# Nanobody design against PqqD

The target is pyrroloquinoline quinone biosynthesis peptide chaperone PqqD from Chloroflexota.

Target sequence: MTYAEEVPHRLAGLIWREVDDGTVIVSPTAGKIRVLNQIGSTIWELVDGTRSVTAIEAQLVATFKDVPRDRISQDLQAFLTDLTERGLVTWA

Starting nanobody, numbered sequentially along the chain: QVQLQESGGGLVQAGGSLRLSCAASGSISSSDPMGWYRQAPGKQREFVAISLRSITIYAGSVKGRFTISRDNAKNTVYLQMNSLEPEDTAVYYCNVNLDDEAYWGQGTQVTVSA

The predicted pose of the binder on its target:
Amino acid sequence: MTYAEEVPHRLAGLIWREVDDGTVIVSPTAGKIRVLNQIGSTIWELVDGTRSVTAIEAQLVATFKDVPRDRISQDLQAFLTDLTERGLVTWA
Amino acid sequence: QVQLQESGGGLVQAGGSLRLSCAASGSISSSDPMGWYRQAPGKQREFVAISLRSITIYAGSVKGRFTISRDNAKNTVYLQMNSLEPEDTAVYYCNVNLDDEAYWGQGTQVTVSA
């Protein structure tokens, strides 16, 4: 139950822009850029500090009906881990 | 491995214009983000603009005055700076993101006098 009830937040002060099939996130000082695909963009939108990991997964399952739930779970976990390591997501 | 060479900095009066260039060596595609940051004395380096394929993103403080553009045939990114203000005075750094690493040029000084 390490992440299931925790609430992830986008780090304050990030610059980002939704684009046709993704999201571009710009570090304000470090010069690093992260580009998210469609699923990552949907996750990024949901990581607004109001939803637990379980709630985010449920929304992704409802949104991406032709993607297996276990694949959604794997991708969500990998996404949150990657962005936490990059300092783009924090936890409450 | 990539090397970045900035040019075009200098002294300009407030209200004036200046165009920065940054030529990159090495294997860079339009999918590798290129852009500009700046650092004024005593301040943290701050984002200015980025170009990634057809996408451009600007810091709020420069939006409408600065335009980033890119010539992929020359591996070069440009920053057209119009309506310059003394607060734009800084060292401007070119930046590219390649393989999850940020690479930086040596910087070019822009000084805007009142």
């Amino acid at each position: 139950m390490t992440y299931a009830e925790e609430v992830p937040h986008r780090l304050a002060g990030l610059i980002w822009r939704e684009v046709d099939d993704g999201t571009v996130i710009v570090s304000p000082t470090a010069g690093k850029i992260r580009v998210l695909n469609q699923i990552g963009s949907t996750i990024w939108e949901l990581v607004d500090g109001t939803r637990s990991v379980t709630a985010i997964e449920a929304q992704l399952v409802a949104t991406f009906k032709d993607v297996p739930r276990d694949r959604i779970s794997q991708d969500l976990q990998a996404f949150l881990t990657d962005l936490t390591e990059r300092g783009l997501v924090t936890w409450a | 491995q990539v090397q970045l060479q900035e040019s075009g900095g200098g002294l300009v009066q407030a209200g004036g214009s200046l165009r920065l260039s940054c030529a990159a060596s090495g294997s860079i595609s339009s999918s590798d983000p290129m852009g500009w940051y700046r650092q004024a004395p005593g301040k943290q380096r701050e984002f200015v603009a980025i170009s990634l394929r057809s996408i451009t993103i600007y810091a709020g403080s420069v939006k409408g005055r600065f335009t980033i553009s890119r010539d992929n045939a020359k591996n070069t990114v440009y920053l057209q700076m119009n309506s310059l203000e003394p607060e734009d005075t800084a060292v401007y750094y070119c930046n590219v993101n390649l393989d999850d690493e940020a690479y930086w040029g040596q910087g070019t000084q822009v000084t805007v006098s009142a």

All structures and binding outcomes here are computed predictions rather than measurements.

## The CDR2 and CDR3 contacts

Round 1 makes I57->V + N97->H + A102->D in the binder. I57 rests against target R17 and V24, N97 hydrogen-bonds to the backbone of target G31 and I33, and A102 lies on G31. The combination likely disfavors complex formation strongly, so the starting design remains the incumbent. The variant has no reliable pose, and no single substitution can be blamed.

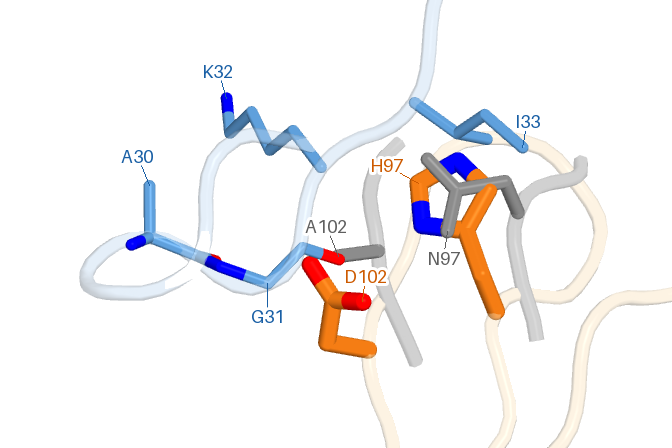
N97->H and A102->D near target A30 to I33, with old side chains gray, new ones orange and target residues blue. Here and below, any dashes link polar atoms that lie close in one sampled model; the text follows the consensus of the predictions, so the two can differ.

Round 2 tries I55->A + N95->Y + D100->H. I55 touches target V19, N95 hydrogen-bonds to the G31 backbone, and D100 forms a salt bridge with target R86. Next to the incumbent, this variant is predicted to bind worse and is dropped. Its placement is uncertain; lost packing, crowding and the missing negative charge could each contribute.

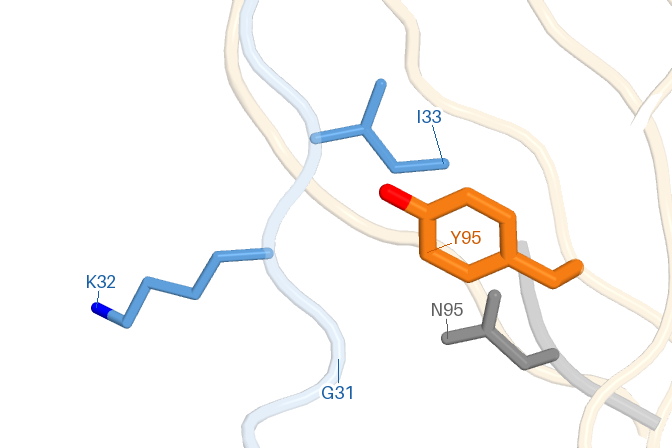
N95->Y beside target G31, K32 and I33.

Round 3 looks at I57->T alone, changing the binder's contact with target R17 and V24. The predicted call is reduced binding, and I57 stays. No dependable pose emerges. Threonine is shorter and more polar, and probably covers the valine and the arginine's hydrocarbon stem less well.

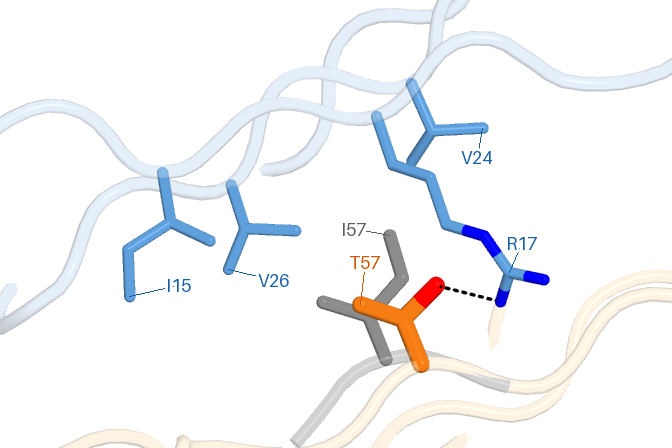
I57->T among target I15, R17, V24 and V26.

Round 4 makes I50->T, where the isoleucine leans on target I33. The modeled consequence is strengthened binding, and the variant becomes the incumbent. T50 only grazes target V26 and I33, but binder I57 now reaches V26, N95 packs against G31, and E101 forms a salt bridge with target K32. The smaller residue may let its neighbors settle closer.

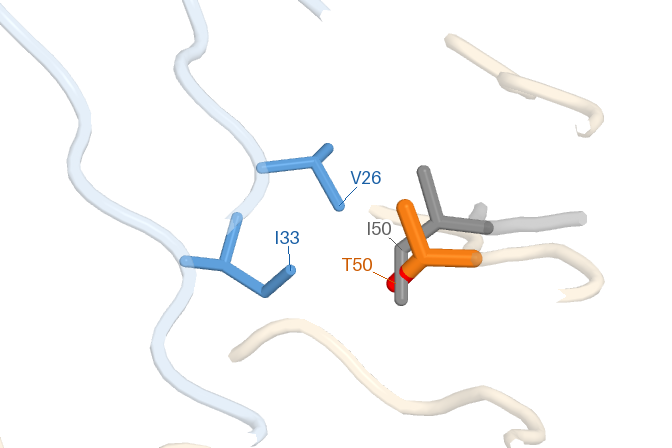
I50->T beside target V26 and I33.

Round 5 tests D99->S at a CDR3 position with no stable target contact. Given this substitution, the binder will likely bind about as well as before, and the incumbent stands. S99 makes no lasting contact either. Binder T56 loses its backbone hydrogen bond to target R17, E101 loses its salt bridge, and binder K63 nears the like-charged R17, all with little apparent cost.

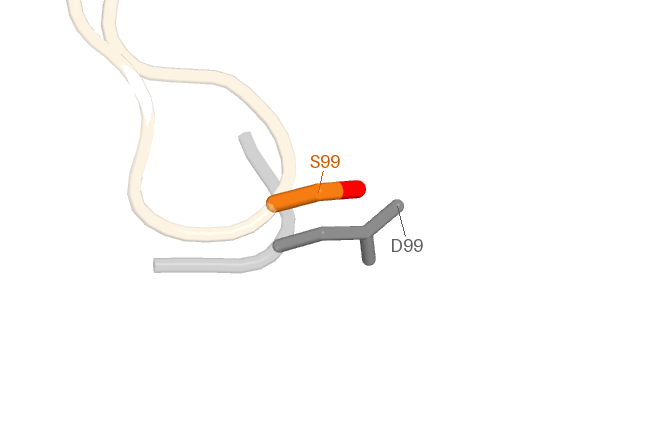
D99->S, with no target residue close enough to draw.

Round 6 combines L52->V + N97->Y + D100->G. L52 brushes target V24 and V35, N97 bonds to the G31 and I33 backbone, and D100 pairs with R86. One would expect this variant to bind far more weakly than the incumbent, and it is discarded. It finds no convincing pose, and the effects of its substitutions cannot be separated.

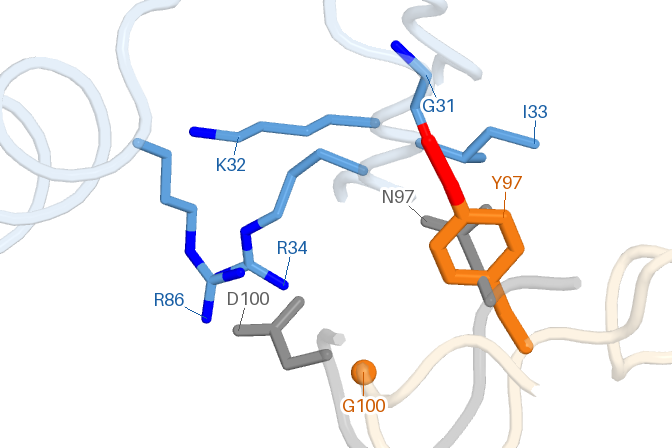
N97->Y and D100->G near target G31 to R34 and R86.

Round 7 isolates N97->Y, replacing an amide that bonds to the target backbone and packs against K32 and I33. This likely disfavors complex formation severely, so N97 stays. Again the pose is unresolved. A rigid ring probably cannot fit where the amide meets the backbone, which could be enough to explain round 6.

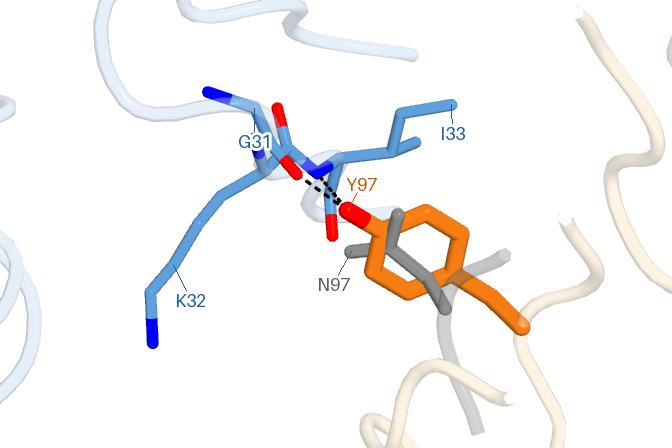
N97->Y beside target G31, K32 and I33.

Round 8 makes I57->E, where the isoleucine now covers target R17, V24 and V26. The variant is predicted to bind much worse than the incumbent and is set aside. It has no trustworthy pose. Glutamate might in principle pair with R17, but burying a charge against valines is probably too costly. As with threonine, the site seems to prefer a hydrocarbon side chain.

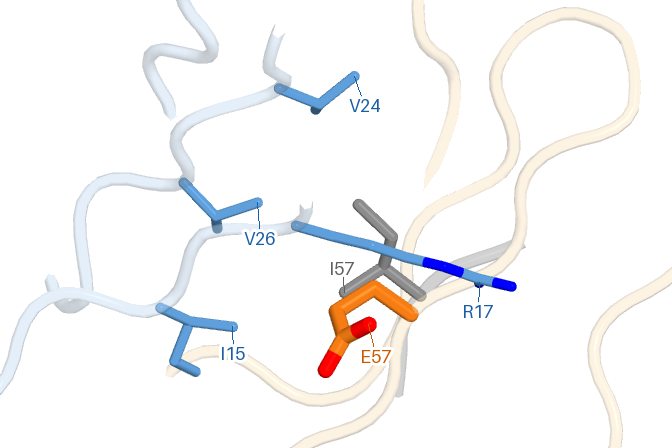
I57->E among target I15, R17, V24 and V26.

## The target's strand faces and G31 loop

Round 9 examines R53->L + T56->V + N97->S. R53 has no persistent contact, T56 bonds through its backbone to target R17, and N97 bonds to G31 and I33. The prediction is reduced binding, leaving the incumbent in place. L53 stays clear of the target, and V56 keeps the backbone bond. S97 holds K32 and I33 but loses G31, and binder E101 loses its salt bridge. Which change matters is unclear.

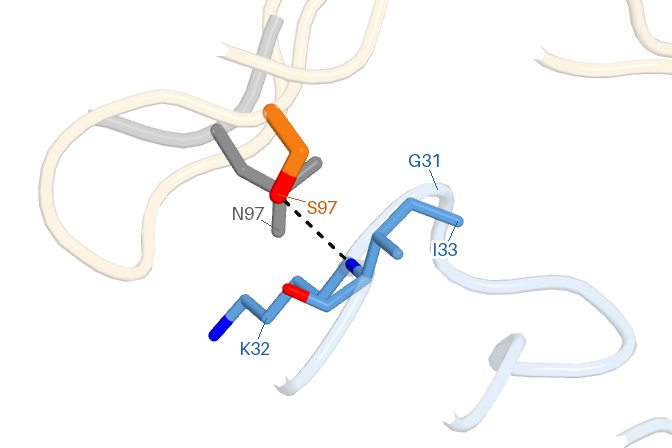
N97->S beside target G31, K32 and I33.

Round 10 makes I55->L + N97->Q + L98->R. I55 touches target V19, N97 engages G31 to I33, and L98 has no stable contact. The computed consequence is stronger binding, and all three pass into the new incumbent. L55 spans V19 and V24, Q97 keeps the I33 bond and K32 packing while giving up G31, and R98 stays unengaged. Binder D100 adds a backbone bond to K32.

Meanwhile binder Q44, T56 and E101 lose their contacts with target T29, R17 and K32, respectively, and K63 approaches R17. Wider hydrophobic coverage may outweigh these costs, though no substitution is isolated. The G31 bond and salt bridge lost in round 9 appear dispensable here.

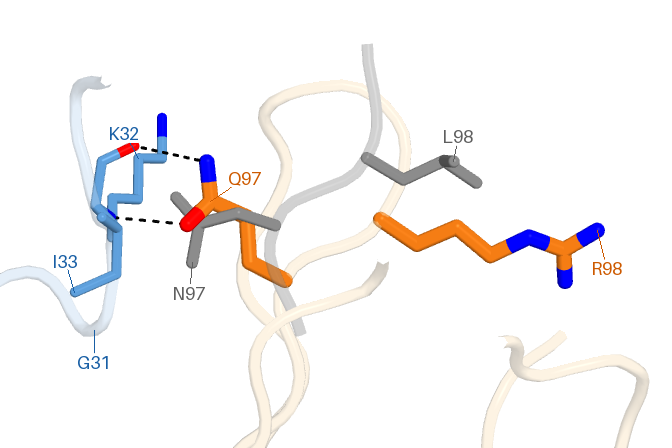
N97->Q and L98->R near target G31, K32 and I33.

Round 11 tries Q97->F, removing the amide that bonds to the target I33 backbone and lies along K32. With phenylalanine, the binder will likely bind far worse, so Q97 is kept. No pose is well supported. The ring is bulky and cannot make that hydrogen bond, echoing the tyrosine result.

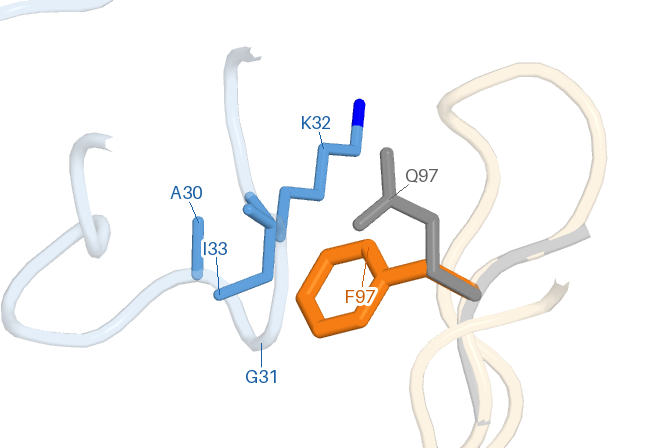
Q97->F near target A30 to I33, with the variant laid onto the earlier design's pose.

Round 12 makes L52->Y, where the leucine only skims target V35. One would expect the variant to bind more tightly, and it takes over as incumbent. Y52 packs across target V24, I33 and V35, while binder T50 lets go of I33 and I57 of V24. The broad ring probably covers a hydrophobic patch that leucine leaves partly open.

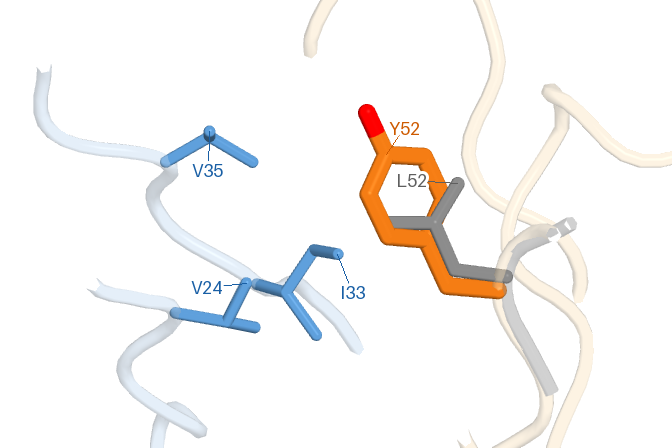
L52->Y against target V24, I33 and V35.

Round 13 combines Y52->L + Q97->N + A102->P. Y52 covers that patch, Q97 engages target K32 and I33, and A102 sits on G31. The set likely disfavors complex formation strongly and is not kept. L52 reaches only V24, N97 regains its G31 bond, and P102 touches G31 and K32. Binder Y37 loses its hydrogen bond to G31, and N95 its packing there. Removing the tyrosine probably hurts, and proline may disturb the fit around G31.

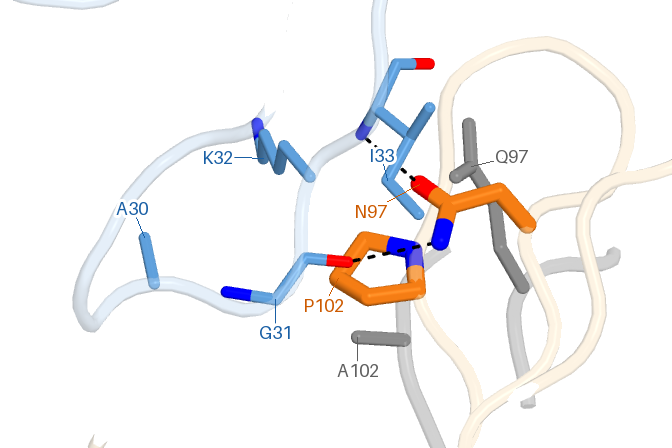
Q97->N and A102->P near target A30 to I33.

## Around target G31 and I15

Round 14 tests Y58->L + N95->D + E101->D. Y58 grazes target I15 and R17, N95 bonds to and packs against G31, and E101 brushes K32. The variant is predicted to bind worse, and the incumbent holds. L58 and D101 make no steady contact, and D95 only skims I33. Binder Y37 also loses its G31 bond and T29 packing, despite some new packing elsewhere. Aspartate lacks asparagine's hydrogen-bond donor, a plausible cause that is not tested alone.

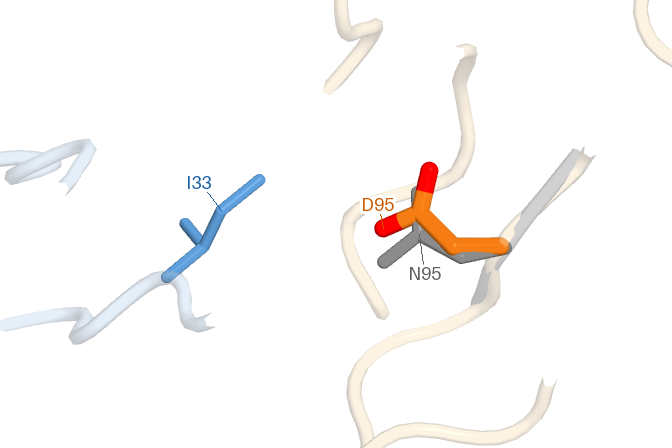
N95->D near target I33, with the old binder laid onto the new pose.

Round 15 looks at A102->Y, where the alanine's methyl group rests on target G31. The predicted call is sharply reduced binding, so A102 remains. The variant cannot be placed with confidence. The loop probably approaches too closely to leave room for a ring.

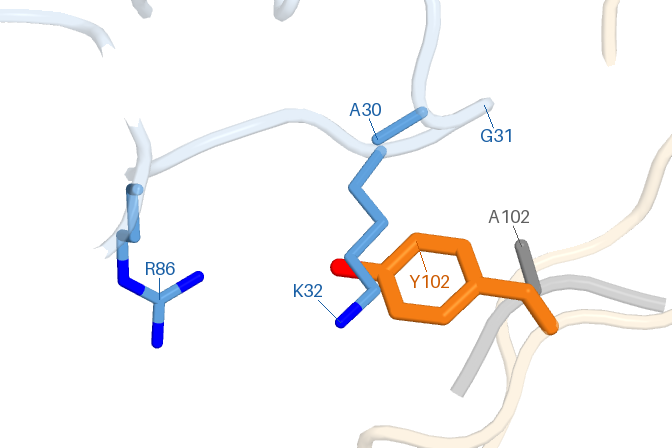
A102->Y near target A30, G31, K32 and R86, with the variant laid onto the earlier design's pose.

Round 16 makes A59->I, where the alanine lightly touches target I15. The modeled consequence is roughly preserved binding, and the incumbent is retained. I59 packs more fully against I15, but the contacts do not explain why this brings no clear gain.

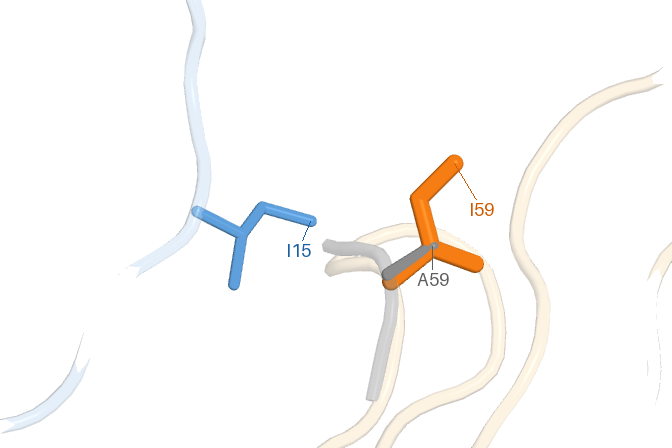
A59->I beside target I15.

## What the target wants

The best design is the round 12 variant, carrying I50->T + L52->Y + I55->L + N97->Q + L98->R. It is predicted to bind far better than the start, with moderate confidence in the modeled interface.

Final sequence: QVQLQESGGGLVQAGGSLRLSCAASGSISSSDPMGWYRQAPGKQREFVATSYRSLTIYAGSVKGRFTISRDNAKNTVYLQMNSLEPEDTAVYYCNVQRDDEAYWGQGTQVTVSA

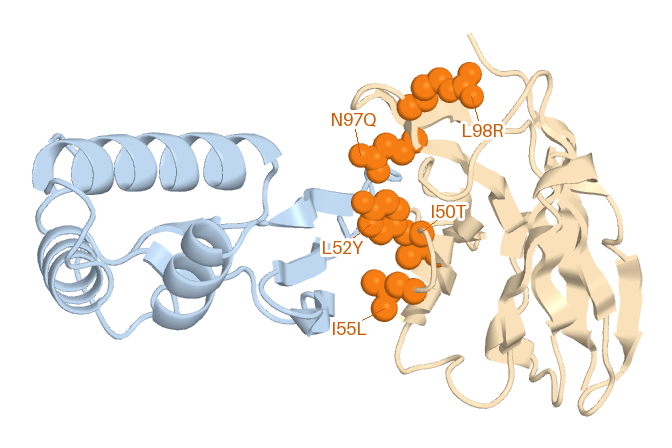
The final complex, with the target pale blue, the binder pale orange and side chains that differ from the start as orange spheres.

On the target's strands, the predictions favor hydrophobic cover: binder Y52 over V24, I33 and V35, L55 over V19 and V24, and I57 against R17 and V26. They prefer the smaller threonine to isoleucine at binder position 50, and disfavor threonine or glutamate at 57.

Along target G31 to I33, they favor amides that hydrogen-bond to the backbone, as binder N95 and Q97 do, and a small residue at 102. Aromatic rings at 97 or 102 are the clearest things to avoid. Binder D100 pairs with target R86 and seems worth keeping, though it is never changed alone. The same caution goes for the untested binder residues P33 on target I33, F47 on I15 and V26, and Y37 and W104 around the G31 loop. Positions 59 and 99 tolerate the substitutions tried, with little predicted effect.